Biochemist: One aspartate stands out at this site, on a strand of the target, a putative restriction endonuclease domain-containing protein from Nocardiopsis kunsanensis.

Target: MRSLRTVTVRIPDSEDRYVPDLAVVPTAVARSEVWLRSAEDLELAVEAVSSSSALHDWKARIKGYARAGVPLYLVTDPSKGGIALFSVPEGGKYQTVERAVPGASVHLGAPFALGIEAAALLQ

Starting minibinder: MSEEERALRRYLRSSPSAAELYRRLQASVPPGYRLSLFAVEEVVDERGRRRTMVGFELSRRDDEARSRAFFESLDSPAARSLLAELLAAR

Backbone model:
């Protein structure tokens, strides 16, 4: 198998392309030769705020992932000590946001069906 | 040894935290699953940051529909921790 050039989330009707810190896809998608991943194929994208230097465009990134239809988008912010799970992308917008600080959890829905306690992601 | 495995070993030698995560991932593979490396790629992300991205396939021998691929930077602590949680939940 050849190395893929990148895992790049392409935003519909835009030139924007994002590289998440973690992307999860069905294996059948991963076995295809893909120069750019379609965001509709992603089941989960994860990004840490500290891995991004341009904080003023963070709202644009959240909107971009929603427009791309990524069903689960998890953002961690170690400096503020919290995590946020965005879900239910409809009309270019996430309809649900679940937030947690250490001692509380967010719930990753299907296909994961998993509660994640915030402290696990902030170390 | 494949080209991917050689590239991964080089990366792990340069990053003790990534090496620890990789060891934990291998130890966390649930019964009935197989963890396979299929990609190691250096990328420059949309903000100009250089990243080493690693592609793992977690496959279930008796249910290919539940097999998943992970693309992640082992340099991100949150991504490392979540991947370990996802593997443990399988």
């Amino acid at each position: 198998m050849r190395s893929l050039r990148t895992v790049t989330v392409r935003i519909p009707d835009s030139e924007d392309r994002y590289v998440p810190d973690l992307a999860v896809v069905p294996t059948a998608v991963a076995r295809s030769e893909v120069w750019l991943r379609s965001a509709e194929d992603l089941e989960l994208a994860v990004e840490a705020v500290s891995s991004s230097s341009a904080l003023h465009d963070w709202k644009a990134r959240i909107k971009g992932y929603a427009r791309a239809g990524v069903p689960l988008y998890l953002v961690t912010d170690p400096s503020k000590g919290g995590i946020a799970l965005f879900s239910v992308p409809e009309g270019g917008k996430y309809q649900t946001v679940e937030r947690a600080v250490p001692g509380a959890s967010v719930h990753l829905g299907a296909p994961f069906a998993l509660g994640i306690e915030a402290a696990a992601l902030l170390q | 040894m494949s080209e991917e495995e050689r590239a991964l070993r080089r990366y792990l030698r340069s990053s003790p935290s990534a090496a620890e995560l990789y060891r934990r991932l291998q130890a966390s593979v649930p019964p009935g699953y197989r963890l396979s490396l299929f990609a190691v790629e250096e990328v420059v992300d949309e903000r100009g940051r250089r990243r080493t991205m690693v592609g793992f396939e977690l496959s279930r021998r008796d249910d290919e529909a539940r097999s998943r691929a992970f693309f992640e930077s082992l340099d991100s602590p949150a991504a490392r921790s979540l991947l370990a949680e996802l593997l443990a939940a399988r």

Structural biologist: That is Asp21, salt-bridged to binder Arg51. The binder's fourth strand pairs with the target backbone from there to Thr27, and its third helix covers nearby hydrophobic residues. All structures and binding effects here are model predictions, not laboratory measurements. Each step mutates the best binder so far, the reference.

Biochemist: What about A69P with F71E? Both old residues hydrogen-bond to the target backbone, and Phe71 touches target Val7.

Structural biologist: Predicted affinity is far lower, with no reliable pose. Proline cannot donate a backbone hydrogen bond, and glutamate puts charge beside a hydrophobic surface; either could disrupt pairing.

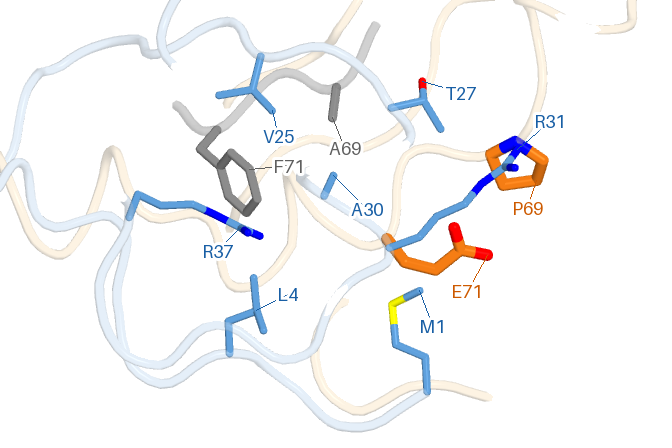
A69P and F71E overlaid on the earlier pose near target Val25 and Thr27, with old side chains gray, new ones orange and target residues blue. Here and below, any dashes link polar atoms that lie close in one sampled model; a bond that most other predictions lack is treated as absent in the text.

Biochemist: And F71E with F70M? Phe70 rests on target Leu22 and Val24.

Structural biologist: This also scores far below the reference, without a dependable pose. The shared glutamate is the likely cause.

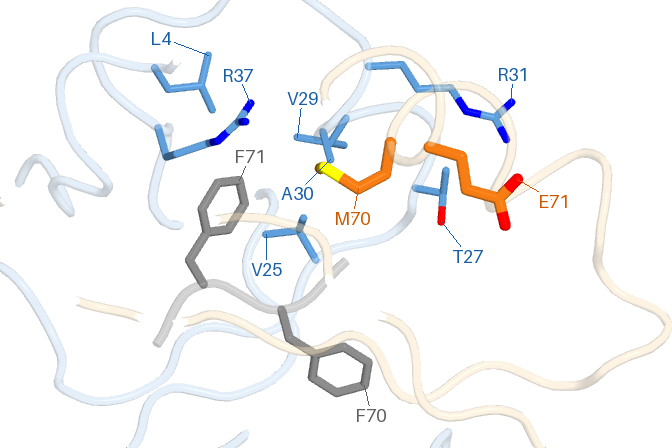
F70M and F71E overlaid on the earlier pose near target Val25 and Ala30.

Biochemist: E42A and E46K? Glu42 has no steady partner; Glu46 meets target Tyr18, Val19 and Arg61.

Structural biologist: Much lower predicted affinity, and no convincing pose. Arg61, formerly a salt-bridge partner, may repel the lysine.

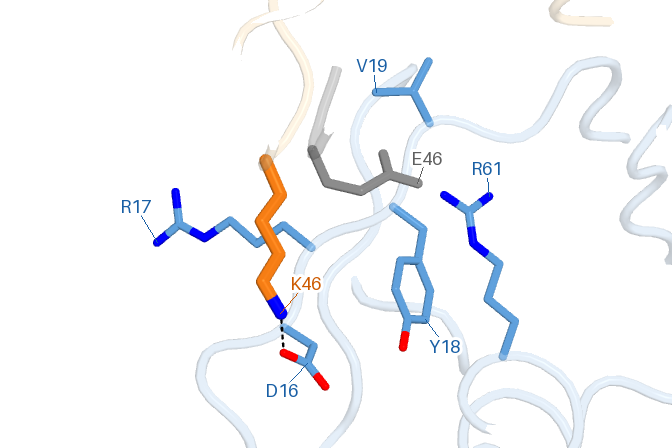
E46K near target Tyr18 and Arg61.

Biochemist: E41R and F71Y? Glu41 touches target Arg5, and Phe71 target Val7.

Structural biologist: Predicted affinity is higher, making this the reference. Tyr71 keeps the backbone bond and adds target Val25, while Arg41 finds no steady partner, so tyrosine seems the likelier contributor.

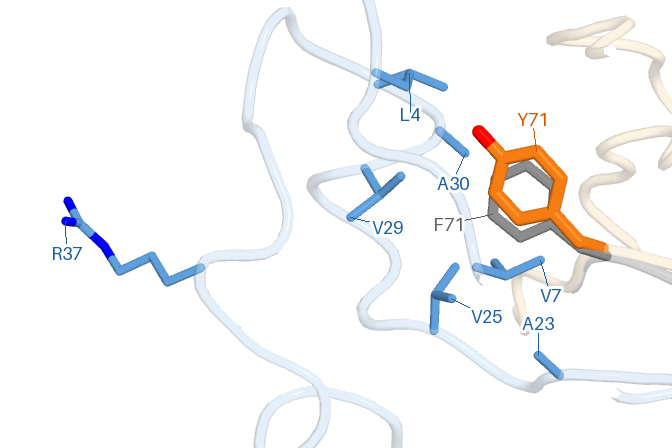
F71Y near target Val7, Ala23 and Val25.

Biochemist: Then Y71F with L83A, where Leu83 touches target Leu22?

Structural biologist: It scores below the reference. Phe71 loses target Val25, and Ala83 hardly reaches Leu22. Either loss of packing could matter.

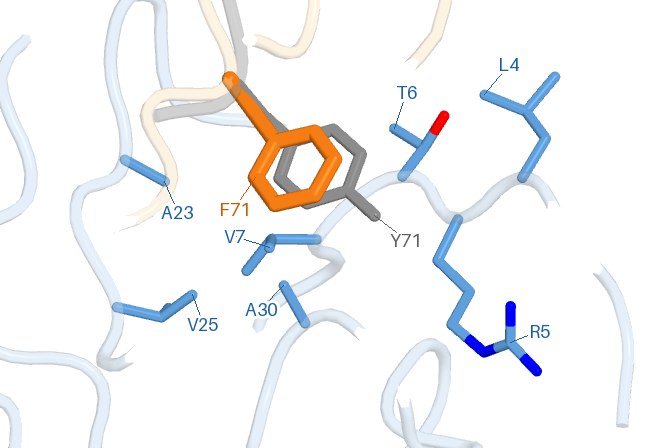
Y71F near target Val7 and Val25.

Biochemist: V43Y and L82I? Val43 contacts target Thr6 and Val19; Leu82, target Ile116 and Leu121.

Structural biologist: Predicted affinity is far lower, and the pose is uncertain. Tyrosine may be too bulky, or isoleucine's branching may fit poorly.

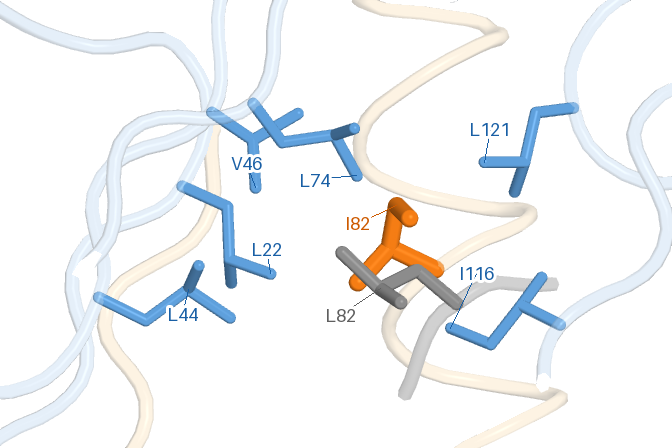
L82I near target Ile116 and Leu121.

Biochemist: D45S and R68W? Asp45 touches target Val19; Arg68 meets target Phe112 and salt-bridges target Glu43.

Structural biologist: The prediction is about level, so the reference stays. Ser45 keeps Val19, and Trp68 covers target Val24 and Phe112, perhaps offsetting the lost bridge.

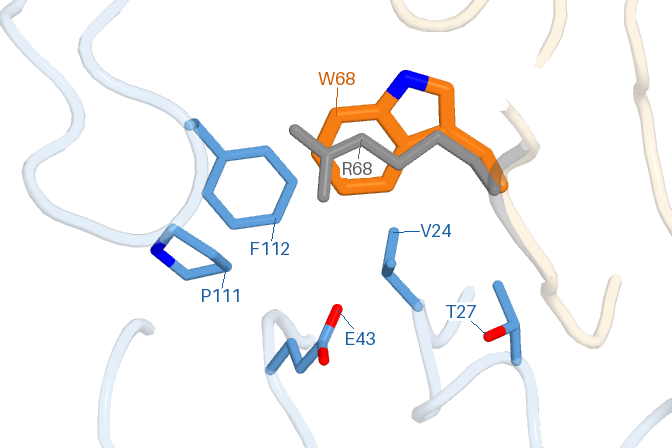
R68W near target Val24, Glu43 and Phe112.

Biochemist: L37R and E72V? Leu37 has no steady contact, and Glu72 lies against target Leu22.

Structural biologist: This scores above the reference and replaces it. Arg37 reaches target Leu4, and Val72 keeps Leu22. Removing negative charge beside Leu22 and target Asp21 may help, though neither mutation is isolated.

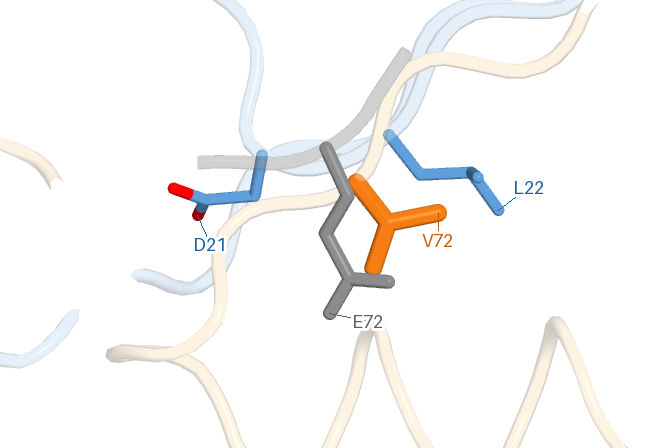
E72V beside target Asp21 and Leu22.

Biochemist: E4N and M53I? Binder Glu4 grazes target Arg2; Met53 touches target Thr6 and Val19.

Structural biologist: Predicted affinity is essentially unchanged. Asn4 has no steady partner, and Ile53 meets target Val7 and Val19, apparently an equivalent hydrophobic fit.

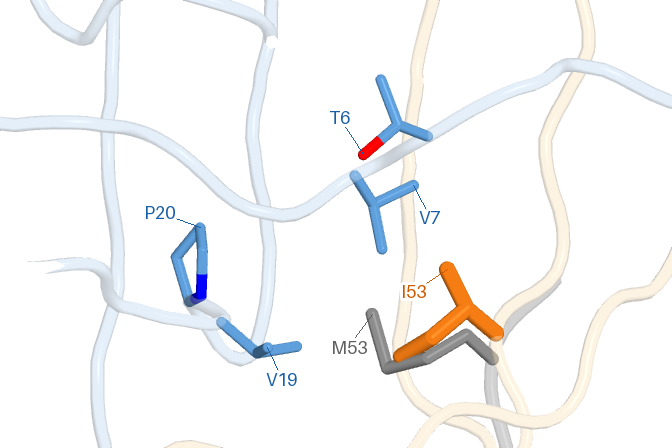
M53I near target Val7 and Val19.

Biochemist: R37W and E85V, which alter contacts with target Leu4 and Ile116, respectively?

Structural biologist: They score alongside the reference. Trp37 only brushes target Val34, and Val85 target Leu114 and Ile116, so neither original contact looks essential.

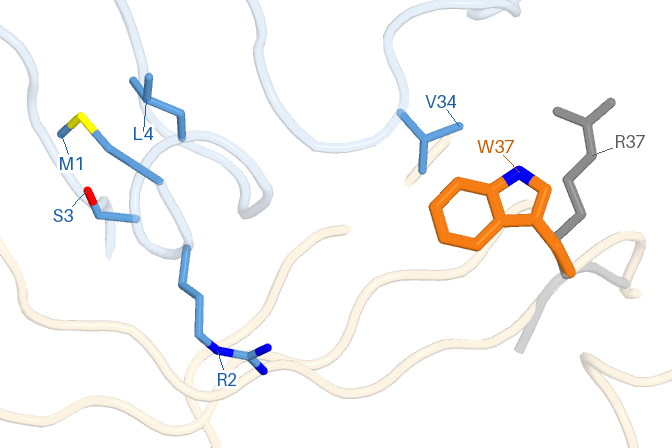
R37W near target Leu4 and Val34.

Biochemist: R41Q and E46Q? Arg41 now touches target Thr6, near the like-charged Arg5; Glu46 bridges to target Arg61.

Structural biologist: No clear change in predicted affinity. Gln41 hydrogen-bonds to Thr6, while Gln46 loses the bridge and skims target Asp16 and Arg17. The effects may cancel, or the bridge may be dispensable.

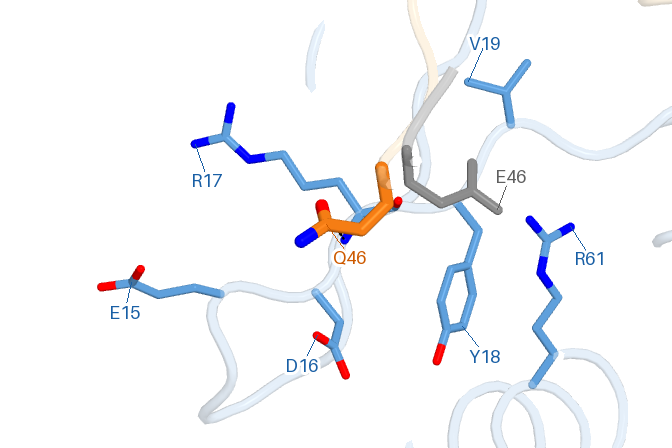
E46Q near target Arg17 and Arg61.

Biochemist: R41K, at that same Thr6 contact, with F70M, where Phe70 touches target Val24?

Structural biologist: Another tie in the predictions. Lys41 makes only glancing contacts, and Met70 retains Val24. That further implicates F71E in the earlier pairing with F70M.

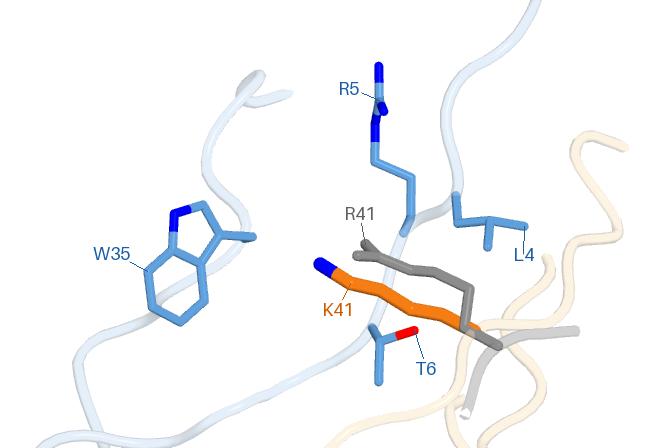
R41K near target Leu4, Thr6 and Trp35.

Biochemist: R41E and V72N, with Arg41 by target Thr6 and Val72 on target Leu22?

Structural biologist: Predicted affinity is similar. Glu41 grazes target Leu4 and Arg5, and Asn72 keeps Leu22. Charge at 41 seems unimportant, and 72 apparently accepts a neutral polar residue.

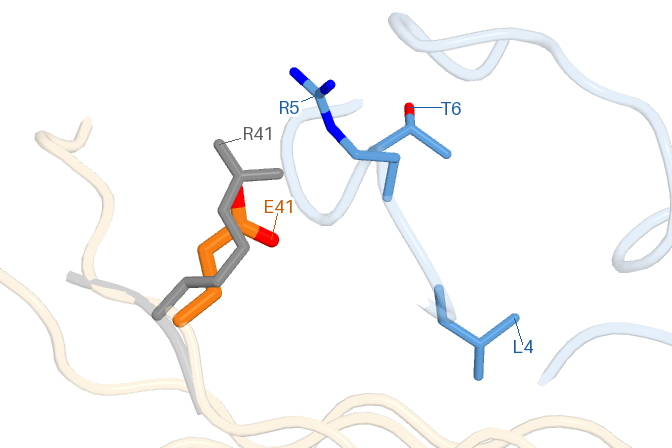
R41E near target Leu4 and Arg5.

Biochemist: S67G and R68I? Both old residues hydrogen-bond to target Thr27, and Arg68 also meets target Val24 and Glu43.

Structural biologist: The pair scores below the reference. Gly67 keeps its backbone bonds but loses packing. Ile68 gives up the salt bridge and, unlike tryptophan, offers little contact in return, which may explain the drop.

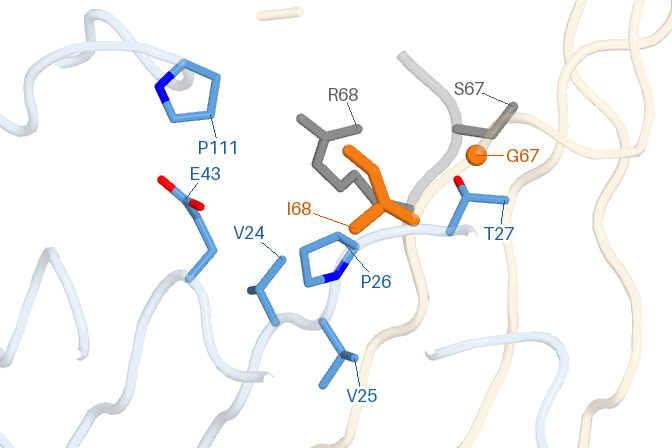
S67G and R68I near target Val24, Thr27 and Glu43.

Biochemist: S76G and L82M? Ser76 touches target Asp21; Leu82 sits among target Leu22, Val46, Ile116 and Leu121.

Structural biologist: Predicted affinity holds steady. Gly76 loses Asp21, while Met82 trades Val46 for target Leu74 and Leu108, probably adapting through its flexibility.

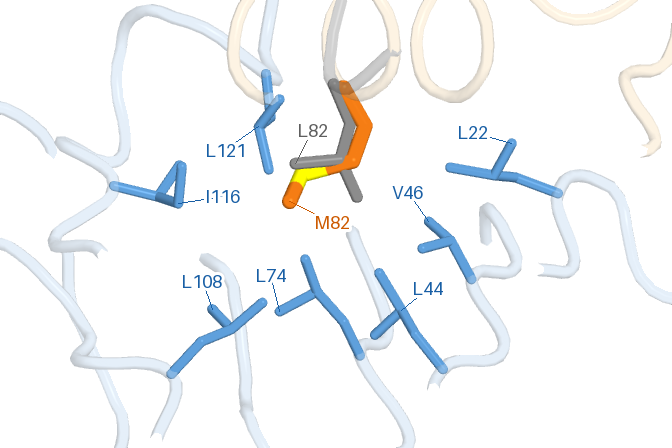
L82M among target Leu22, Leu74, Leu108 and Leu121.

Biochemist: M53F and F56L? Met53 contacts target Thr6 and Val19, and Phe56 brushes target Leu4.

Structural biologist: This scores about even. Phe53 lies along target Val19, Pro20 and Asp21, and Leu56 has no steady contact. Position 53 seems to accommodate varied hydrophobic shapes.

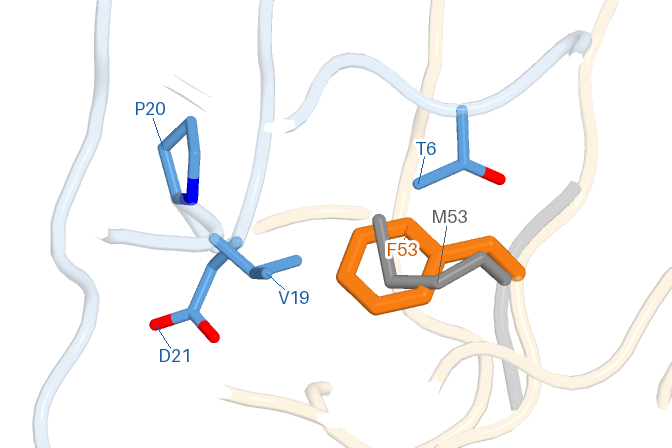
M53F near target Val19, Pro20 and Asp21.

Biochemist: R68E and L82F, changing the bridge to target Glu43 and the leucine in that hydrophobic pocket?

Structural biologist: Predicted affinity is lower. Glu68 keeps target Val24 but faces Glu43, so repulsion is plausible. Phe82 reaches target Leu44, Leu74 and Leu108 but loses Ile116; its own effect is unclear.

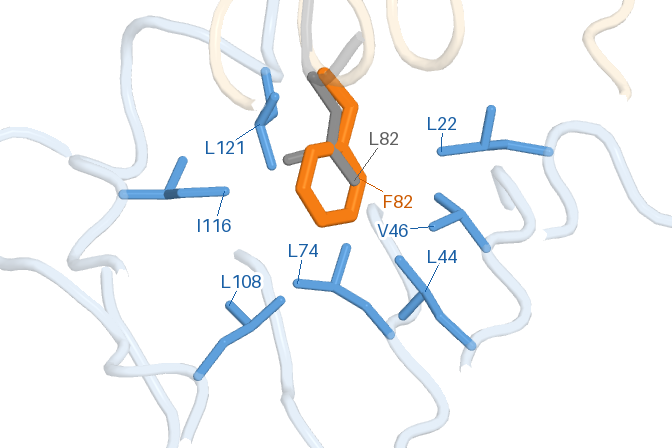
L82F among target Leu44, Leu74, Leu108 and Ile116.

Biochemist: Which design comes out best?

Structural biologist: The one carrying L37R, E41R, F71Y and E72V. Its predicted affinity is far higher than the start's, with a confidently modelled interface.

Final design: MSEEERALRRYLRSSPSAAELYRRLQASVPPGYRLSRFAVREVVDERGRRRTMVGFELSRRDDEARSRAFYVSLDSPAARSLLAELLAAR

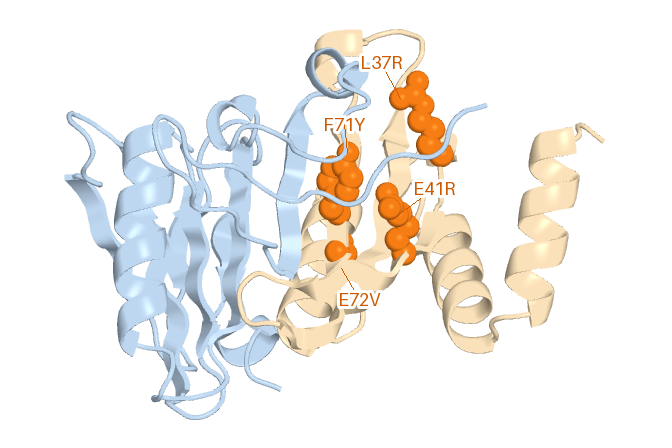
The final complex, with target pale blue, binder pale orange and mutated side chains as orange spheres.

Biochemist: So what does this target want?

Structural biologist: The predictions favor backbone pairing from binder positions 67 to 73, with an aromatic at 71, probably best tyrosine, near target Val7. They favor hydrophobic side chains at 53 and 70, arginine or tryptophan at 68, perhaps an uncharged residue at 72, and leucine or methionine at 82 in the pocket by target Leu22 and Leu121. Position 41 looks permissive. They argue against glutamate at 71 or 68, lysine at 46 and, less clearly, proline at 69 or tyrosine at 43, though each appears only alongside another mutation.